User: The target is ribonuclease VapC from Hyphomicrobiales: MAYLLDVSVVIALIDRTHIGHDAANLWFADARPRGWATCPIVENGVVRIMSQSSYPNAQASPAVVAAALQQLCRLPAHEFWPDGLSLTSSTLFDLQALSSAHHVTDMYLLGLAAAHDGKLATFDRRLRTEAVQNGPQHIEIIA

The starting nanobody is: QVQLQESGGGLVQPGGSLRLSCAASGTIFSINDVGWYRQAPGKERELVASINIYDITLYAESVEGRFTISRDNVKNTLYLQMNSLKPEDTAMYYCRDFTTSSWGQGTQVTVSS

Computed backbone of the complex, before any changes:
Amino acid sequence: MAYLLDVSVVIALIDRTHIGHDAANLWFADARPRGWATCPIVENGVVRIMSQSSYPNAQASPAVVAAALQQLCRLPAHEFWPDGLSLTSSTLFDLQALSSAHHVTDMYLLGLAAAHDGKLATFDRRLRTEAVQNGPQHIEIIA
Amino acid sequence: QVQLQESGGGLVQPGGSLRLSCAASGTIFSINDVGWYRQAPGKERELVASINIYDITLYAESVEGRFTISRDNVKNTLYLQMNSLKPEDTAMYYCRDFTTSSWGQGTQVTVSS
Repeated sequence: MAYLLDVSVVIALIDRTHIGHDAANLWFADARPRGWATCPIVENGVVRIMSQSSYPNAQASPAVVAAALQQLCRLPAHEFWPDGLSLTSSTLFDLQALSSAHHVTDMYLLGLAAAHDGKLATFDRRLRTEAVQNGPQHIEIIA
Repeated sequence: QVQLQESGGGLVQPGGSLRLSCAASGTIFSINDVGWYRQAPGKERELVASINIYDITLYAESVEGRFTISRDNVKNTLYLQMNSLKPEDTAMYYCRDFTTSSWGQGTQVTVSS
């Protein structure tokens, strides 16, 4: 099944100077043939974050980042997944389990991966999975 | 042992063009992350452009649209095409192989009228 890449994993693949670059590349070489995906939230986040003046690594203009992302998405086995879930109406989400504003996007992405019978690929070992039905089964931690 | 040799620098007028080359031995550019840095007098070395193993390129904002990084896998050579050169592009330019943490000795680019 396919892997939805979170924002930090995509950034690490694009940005050679990112501390996670080598780990992301090693993981992606093995995982990519099984299928991998981006979604609007992830693509928007990559372009926005890497183009901020505060981005500490290979900062670039939005146009340059978008072109790099386009190059990445042309690699084999890529799928684009629309943000087709409603946070407020899907039965995949347990909204009472949300404890922090910081985690809302991660929880949504995990739910999107679950809806596609796939896994969210992330560096974040602390990602909370309890707000998504069967959440632990849909996460892939990149070491 | 890895050896990186830059060439193609020189003196050029504003608005002019130069093409830098970096020939490599002891490493294989086609399977490595590689790039160009520059250092102006009194300043820190800064990344100008990079190309990774997937051929994804990134450029510093100051050179976007004017510089193009590329490589020739047959010749094991990295290039930097520099167009519309400005006085602020004056610097020593260095080739880097990130995978082996190797640097070249540099080639001087001077843009002045």

All structures and binding effects are predictions from modelled interfaces, not measurements.

The first design swaps Tyr54Met and Phe98Glu in the binder, numbered sequentially. Tyr54 in CDR2 rests against target Phe28 and Leu75, while Phe98 in CDR3 lies against target Arg16 and hydrogen-bonds to it through the backbone. Is this a downgrade?

Model: Yes, a predicted downgrade. No reliable pose emerges. Losing aromatic surface may be responsible, but neither swap can be blamed individually.

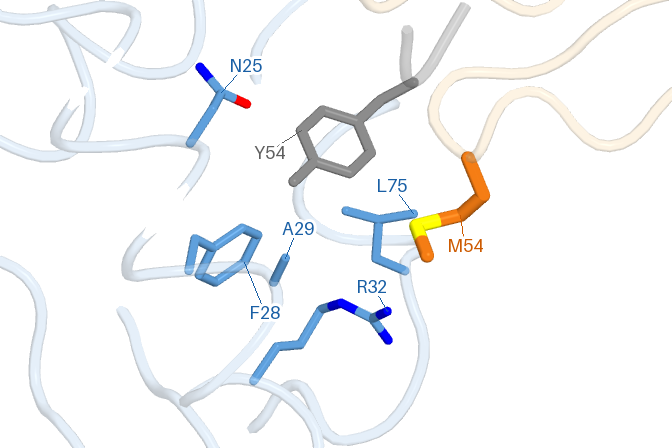
Tyr54Met is shown with target Phe28 and Leu75, the old side chain gray, the new orange and target residues blue. In every panel, a dashed line is a polar contact in that particular model; some don't hold up in repeat predictions, and the text doesn't count them.

User: Tyr59 in CDR2 grazes target Ala60 and Val64. With Tyr59Asn, is binding tightened or loosened?

Model: Loosened, by the look of the prediction. The pose becomes uncertain, which such faint contacts do not explain.

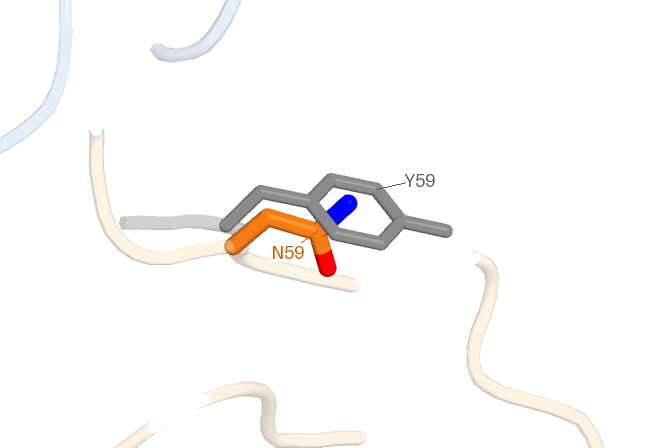
Tyr59Asn is shown with no target residue close enough to draw.

User: Asn52 in CDR2 hydrogen-bonds to the backbone of target Leu13. Explain what Asn52Val does.

Model: It impairs predicted binding and leaves no dependable pose. Valine's side chain cannot hydrogen-bond, so lost polarity may matter.

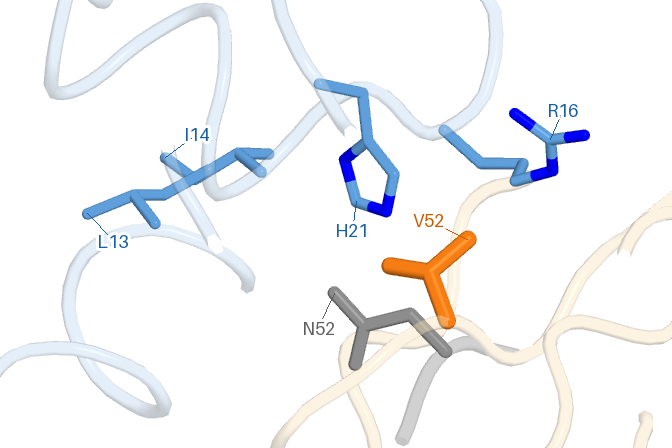
Asn52Val is laid onto the earlier pose beside target Leu13 and His21.

User: Would Phe98Trp, changing the ring against target Arg16, make the nanobody bind any differently?

Model: Yes, it is predicted to bind more strongly, and this design becomes the incumbent. Trp98 still lies against target Arg16, without the backbone hydrogen bond, and binder Leu58 gains contact with target Ala60. The larger ring probably offers a better face to arginine's flat, positively charged group.

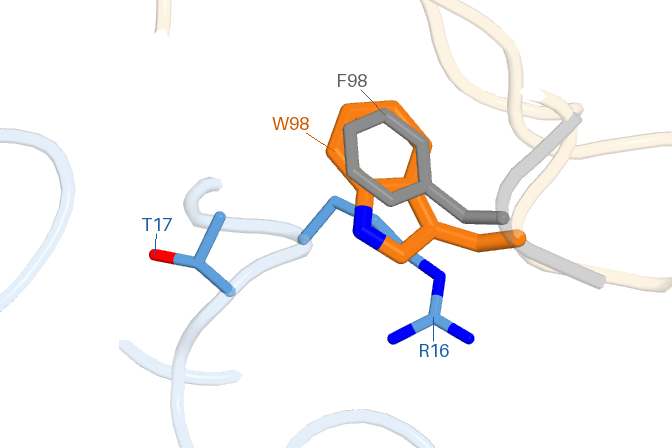
Phe98Trp is shown with target Arg16 and Thr17.

User: Trp98Arg replaces that ring beside target Arg16. Is it a downgrade from the incumbent?

Model: Yes, a large predicted downgrade, with no settled pose. Losing the ring and bringing two positive charges together may both hurt.

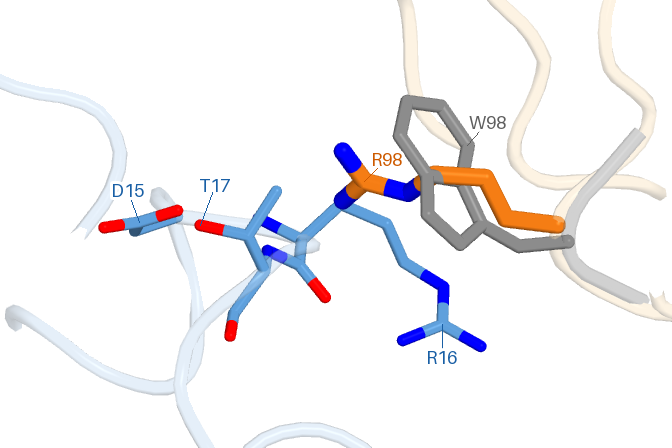
Trp98Arg is laid onto the earlier pose beside target Asp15, Arg16 and Thr17.

User: The backbone of Thr57 in CDR2 hydrogen-bonds to target Gln71. Does Thr57Asn tighten or loosen binding?

Model: Seemingly neither in the prediction, so Thr57 stays. Asn57 only brushes target Ala68 and Gln71, but the backbone of binder Asp55 now bonds to that glutamine, perhaps compensating. Binder Leu58 trades target Ala60 for Ile14.

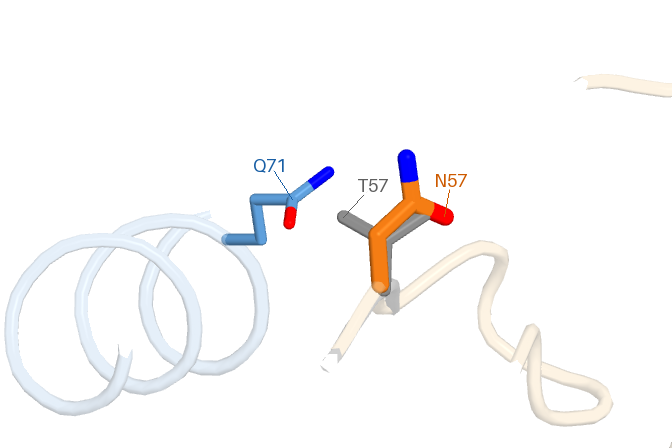
Thr57Asn is shown with target Gln71.

User: Explain what Trp98Asp does, putting an acid where the ring meets target Arg16.

Model: It greatly impairs predicted binding, and no trustworthy pose appears. Aspartate can pair with arginine, but a short charged group apparently cannot replace a broad ring here.

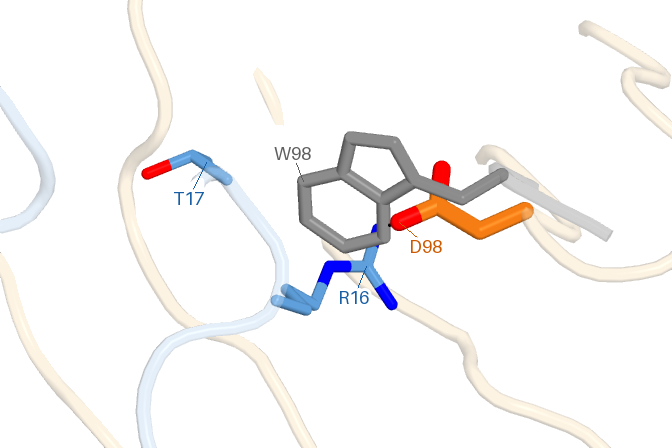
Trp98Asp is shown with target Arg16 and Thr17.

User: Ile56 in CDR2 nestles among target Ile14, Ala68, Gln71 and Leu72, while Trp98 meets target Arg16. Would Ile56Phe with Trp98Leu bind any differently?

Model: Yes, far more weakly, as modelled, with no clear pose. Phenylalanine may crowd that patch and leucine lacks an aromatic face, but their effects cannot be separated.

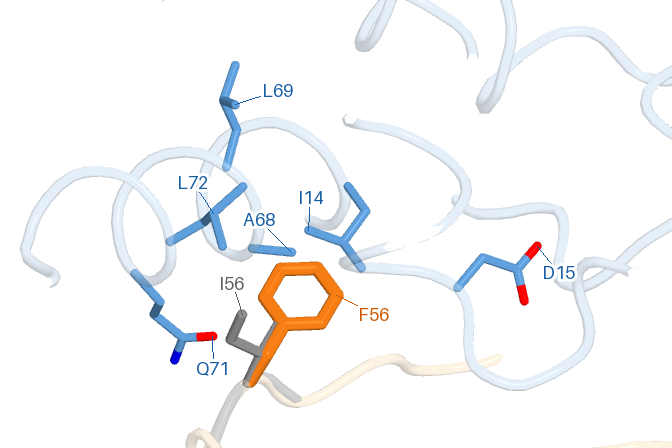
Ile56Phe is laid onto the earlier pose among target Ile14, Ala68, Gln71 and Leu72.

User: Asn32Ser changes a CDR1 residue without lasting target contact, and Trp98Phe restores the original ring beside target Arg16. Is the pair a downgrade?

Model: Yes, a large one is predicted, and the pose is unresolved. That fits the earlier preference for tryptophan, though Ser32 may contribute.

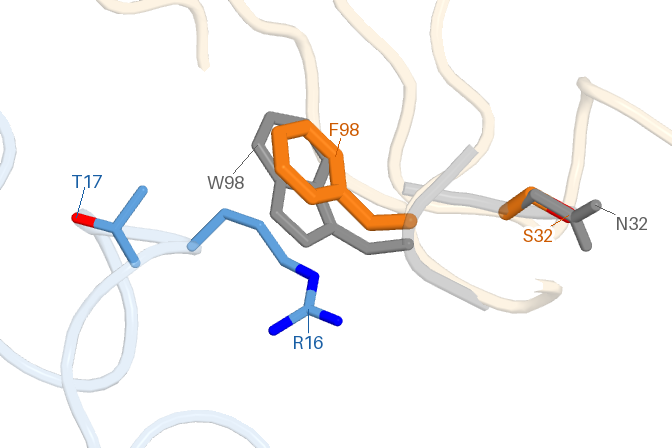
Trp98Phe and Asn32Ser are shown with target Arg16 and Thr17.

User: Ile31 in CDR1 has no stable contact with the target. Does Ile31Glu tighten or loosen binding?

Model: It tightens predicted binding, so Glu31 joins Trp98 in the incumbent. Glu31 finds no consistent partner either, while binder Leu58 trades target Ala60 for Ile14. The contacts do not explain the gain.

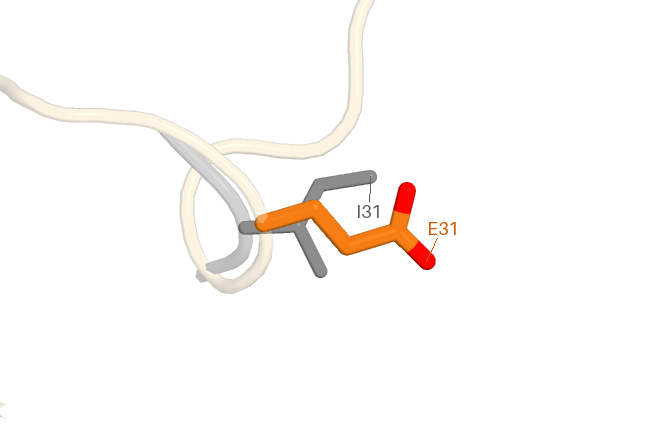
Ile31Glu is shown with no target residue close enough to draw.

User: Leu58 in CDR2 now touches target Ile14, Asp15 and Met50. Explain what Leu58Val does.

Model: It sharply impairs computed binding, leaving no credible pose. Valine is shorter and branches nearer the backbone, so it probably cannot reach the same surface.

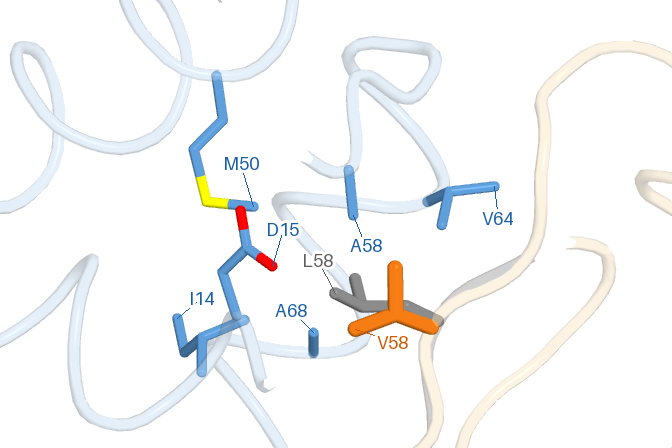
Leu58Val is shown with target Ile14, Asp15 and Met50.

User: Ser30 in CDR1 has no regular target partner, and Asn52 bonds to the backbone of target Leu13. Would Ser30Gly with Asn52Thr bind any differently?

Model: Yes, stronger binding is expected, and both swaps enter the incumbent. Gly30 makes no lasting contact, while Thr52 rests against target His21. Binder Ile56 gains contact with target Ile14 as binder Leu58 loses it, and binder Tyr54 loses a hydrogen bond to target Asn25. Threonine resembles valine in shape, so its hydroxyl may matter, but glycine could also help by reshaping CDR1. Neither swap is isolated.

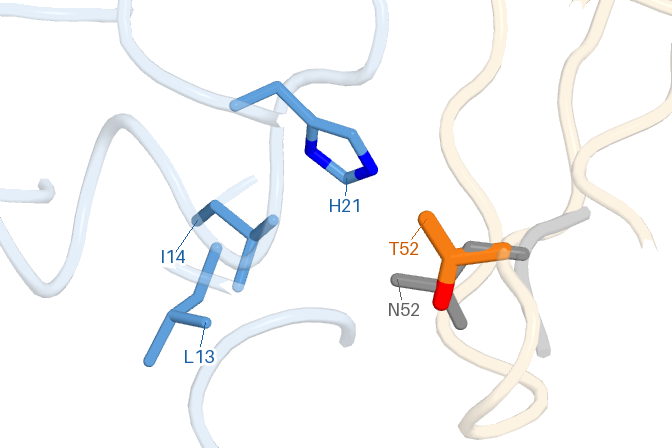
Asn52Thr is shown with target Leu13, Ile14 and His21.

User: Asp33 in CDR1 lies against target Arg16 in a salt bridge, hydrogen-bonds to target His21 and sits near the like-charged target Asp22. Is Asp33Tyr a downgrade?

Model: Yes, a severe predicted downgrade, without a reliable pose. Losing the salt bridge and adding bulk probably outweigh any relief from charge repulsion.

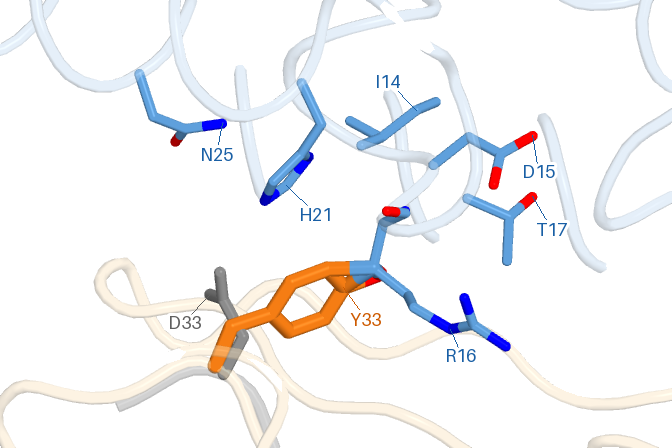
Asp33Tyr is shown with target Arg16 and His21.

User: With Trp98Lys replacing the ring against target Arg16, is binding tightened or loosened?

Model: Greatly loosened, according to the prediction. Yet Lys98 touches target Arg16 and His21 and forms a salt bridge with target Asp22, which binder Asp33 no longer sits near. Binder Leu47 and Ser50 also meet target Arg16, and the backbone of binder Val34 bonds to it. These gains do not explain the loss, which suggests that the ring matters more.

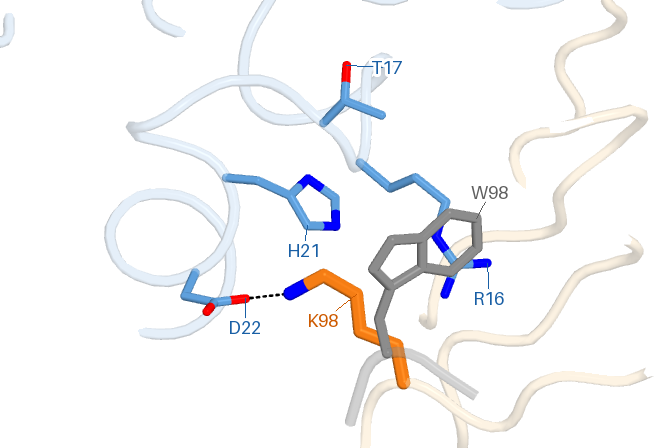
Trp98Lys is shown with target Arg16, His21 and Asp22.

User: In CDR2, Ile53 rests on target Asn25, and Leu58 on target Asp15, Met50, Ala60 and Val64. Explain what Ile53Leu with Leu58Phe does.

Model: The pair strongly impairs modelled binding. Leu53 only skims target Asn25, and Phe58 lies along target loop residues Ala58, Gln59 and Ala60. Binder Thr52 and Glu61 lose their contacts with target His21 and Ser61, respectively. The ring may fit poorly in leucine's place, though either swap could be responsible.

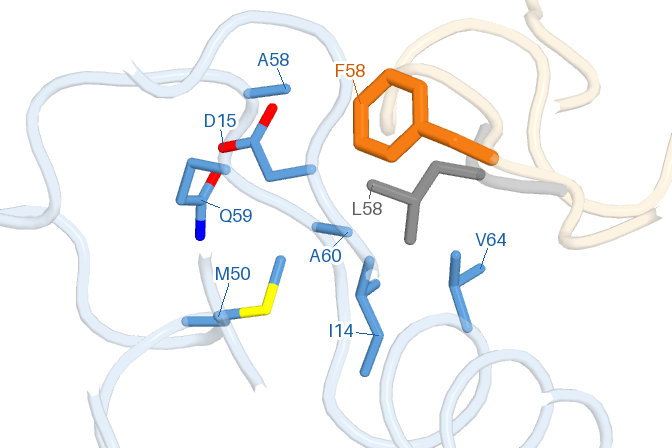
Leu58Phe is shown with target Met50, Ala58, Gln59 and Ala60.

User: Thr52 touches target His21. Would Thr52Leu bind any differently from the incumbent?

Model: Yes, much weaker binding is predicted, with no settled pose. Together with the valine design, this suggests that the position prefers a compact polar side chain to a purely hydrophobic one.

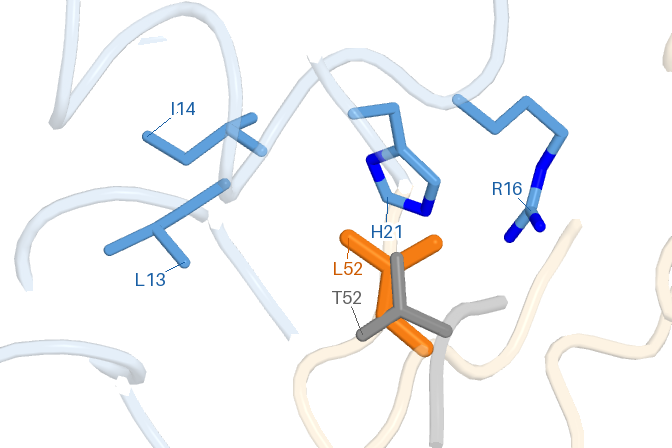
Thr52Leu is shown with target Leu13 and His21.

User: Thr99 and Ser101 in CDR3 make no persistent target contacts. Is Thr99Asn with Ser101Asp a downgrade?

Model: No, essentially a lateral move in the prediction, so the incumbent stays. Neither new residue steadily engages the target, which may explain the tolerance. Target His21 now rests against binder Asp33 instead of Thr52.

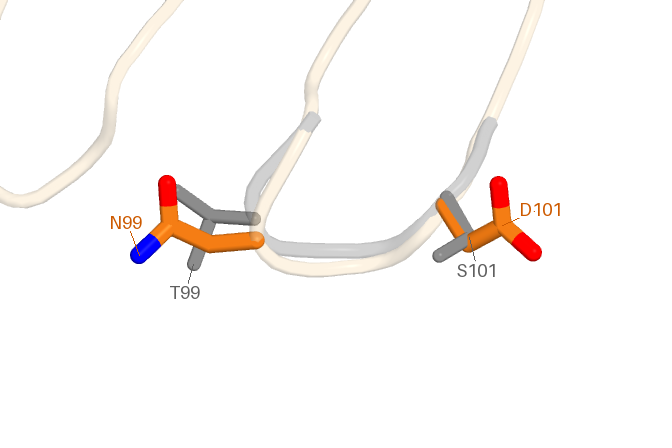
Thr99Asn and Ser101Asp are shown with no target residue close enough to draw.

User: Which design is best overall?

Model: The incumbent carrying Ser30Gly, Ile31Glu, Asn52Thr and Phe98Trp is predicted to bind far better than the start, with a confidently modelled interface.

Its sequence is: QVQLQESGGGLVQPGGSLRLSCAASGTIFGENDVGWYRQAPGKERELVASITIYDITLYAESVEGRFTISRDNVKNTLYLQMNSLKPEDTAMYYCRDWTTSSWGQGTQVTVSS

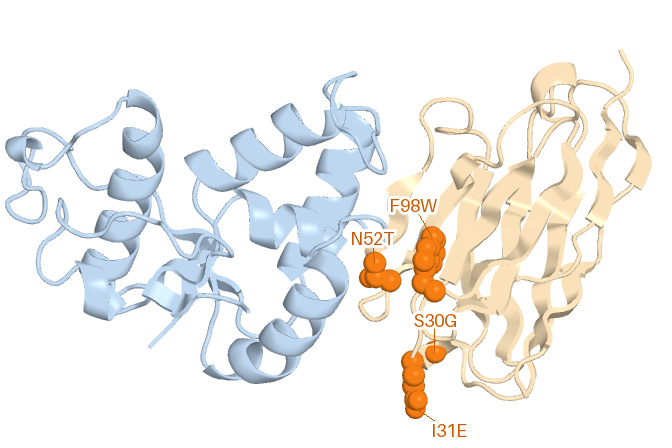
The final complex shows the target pale blue, the binder pale orange and side chains that differ from the start as orange spheres.

User: What does this target want from a binder?

Model: Around target Arg16, the predictions favor tryptophan at binder position 98 and aspartate at 33, which supply a broad aromatic face and an opposite charge.

In CDR2, they favor a compact polar residue at 52 beside target His21, and leucine at 58 reaching target Met50 and Val64. Binder Ile53 meets target Asn25, binder Tyr54 covers target Phe28 and Leu75, and binder Ile56 sits against target Ile14 and Leu72. These three largely hydrophobic side chains look worth keeping, though each is swapped only in a pair. Binder Thr57 hydrogen-bonds to target Gln71, and framework Glu61 and Glu64 meet target Ser61. Glutamate at binder position 31 is also favored, for unclear reasons.

The predictions argue against charged side chains at binder position 98, tyrosine at 33, valine or leucine at 52, valine at 58 and asparagine at 59.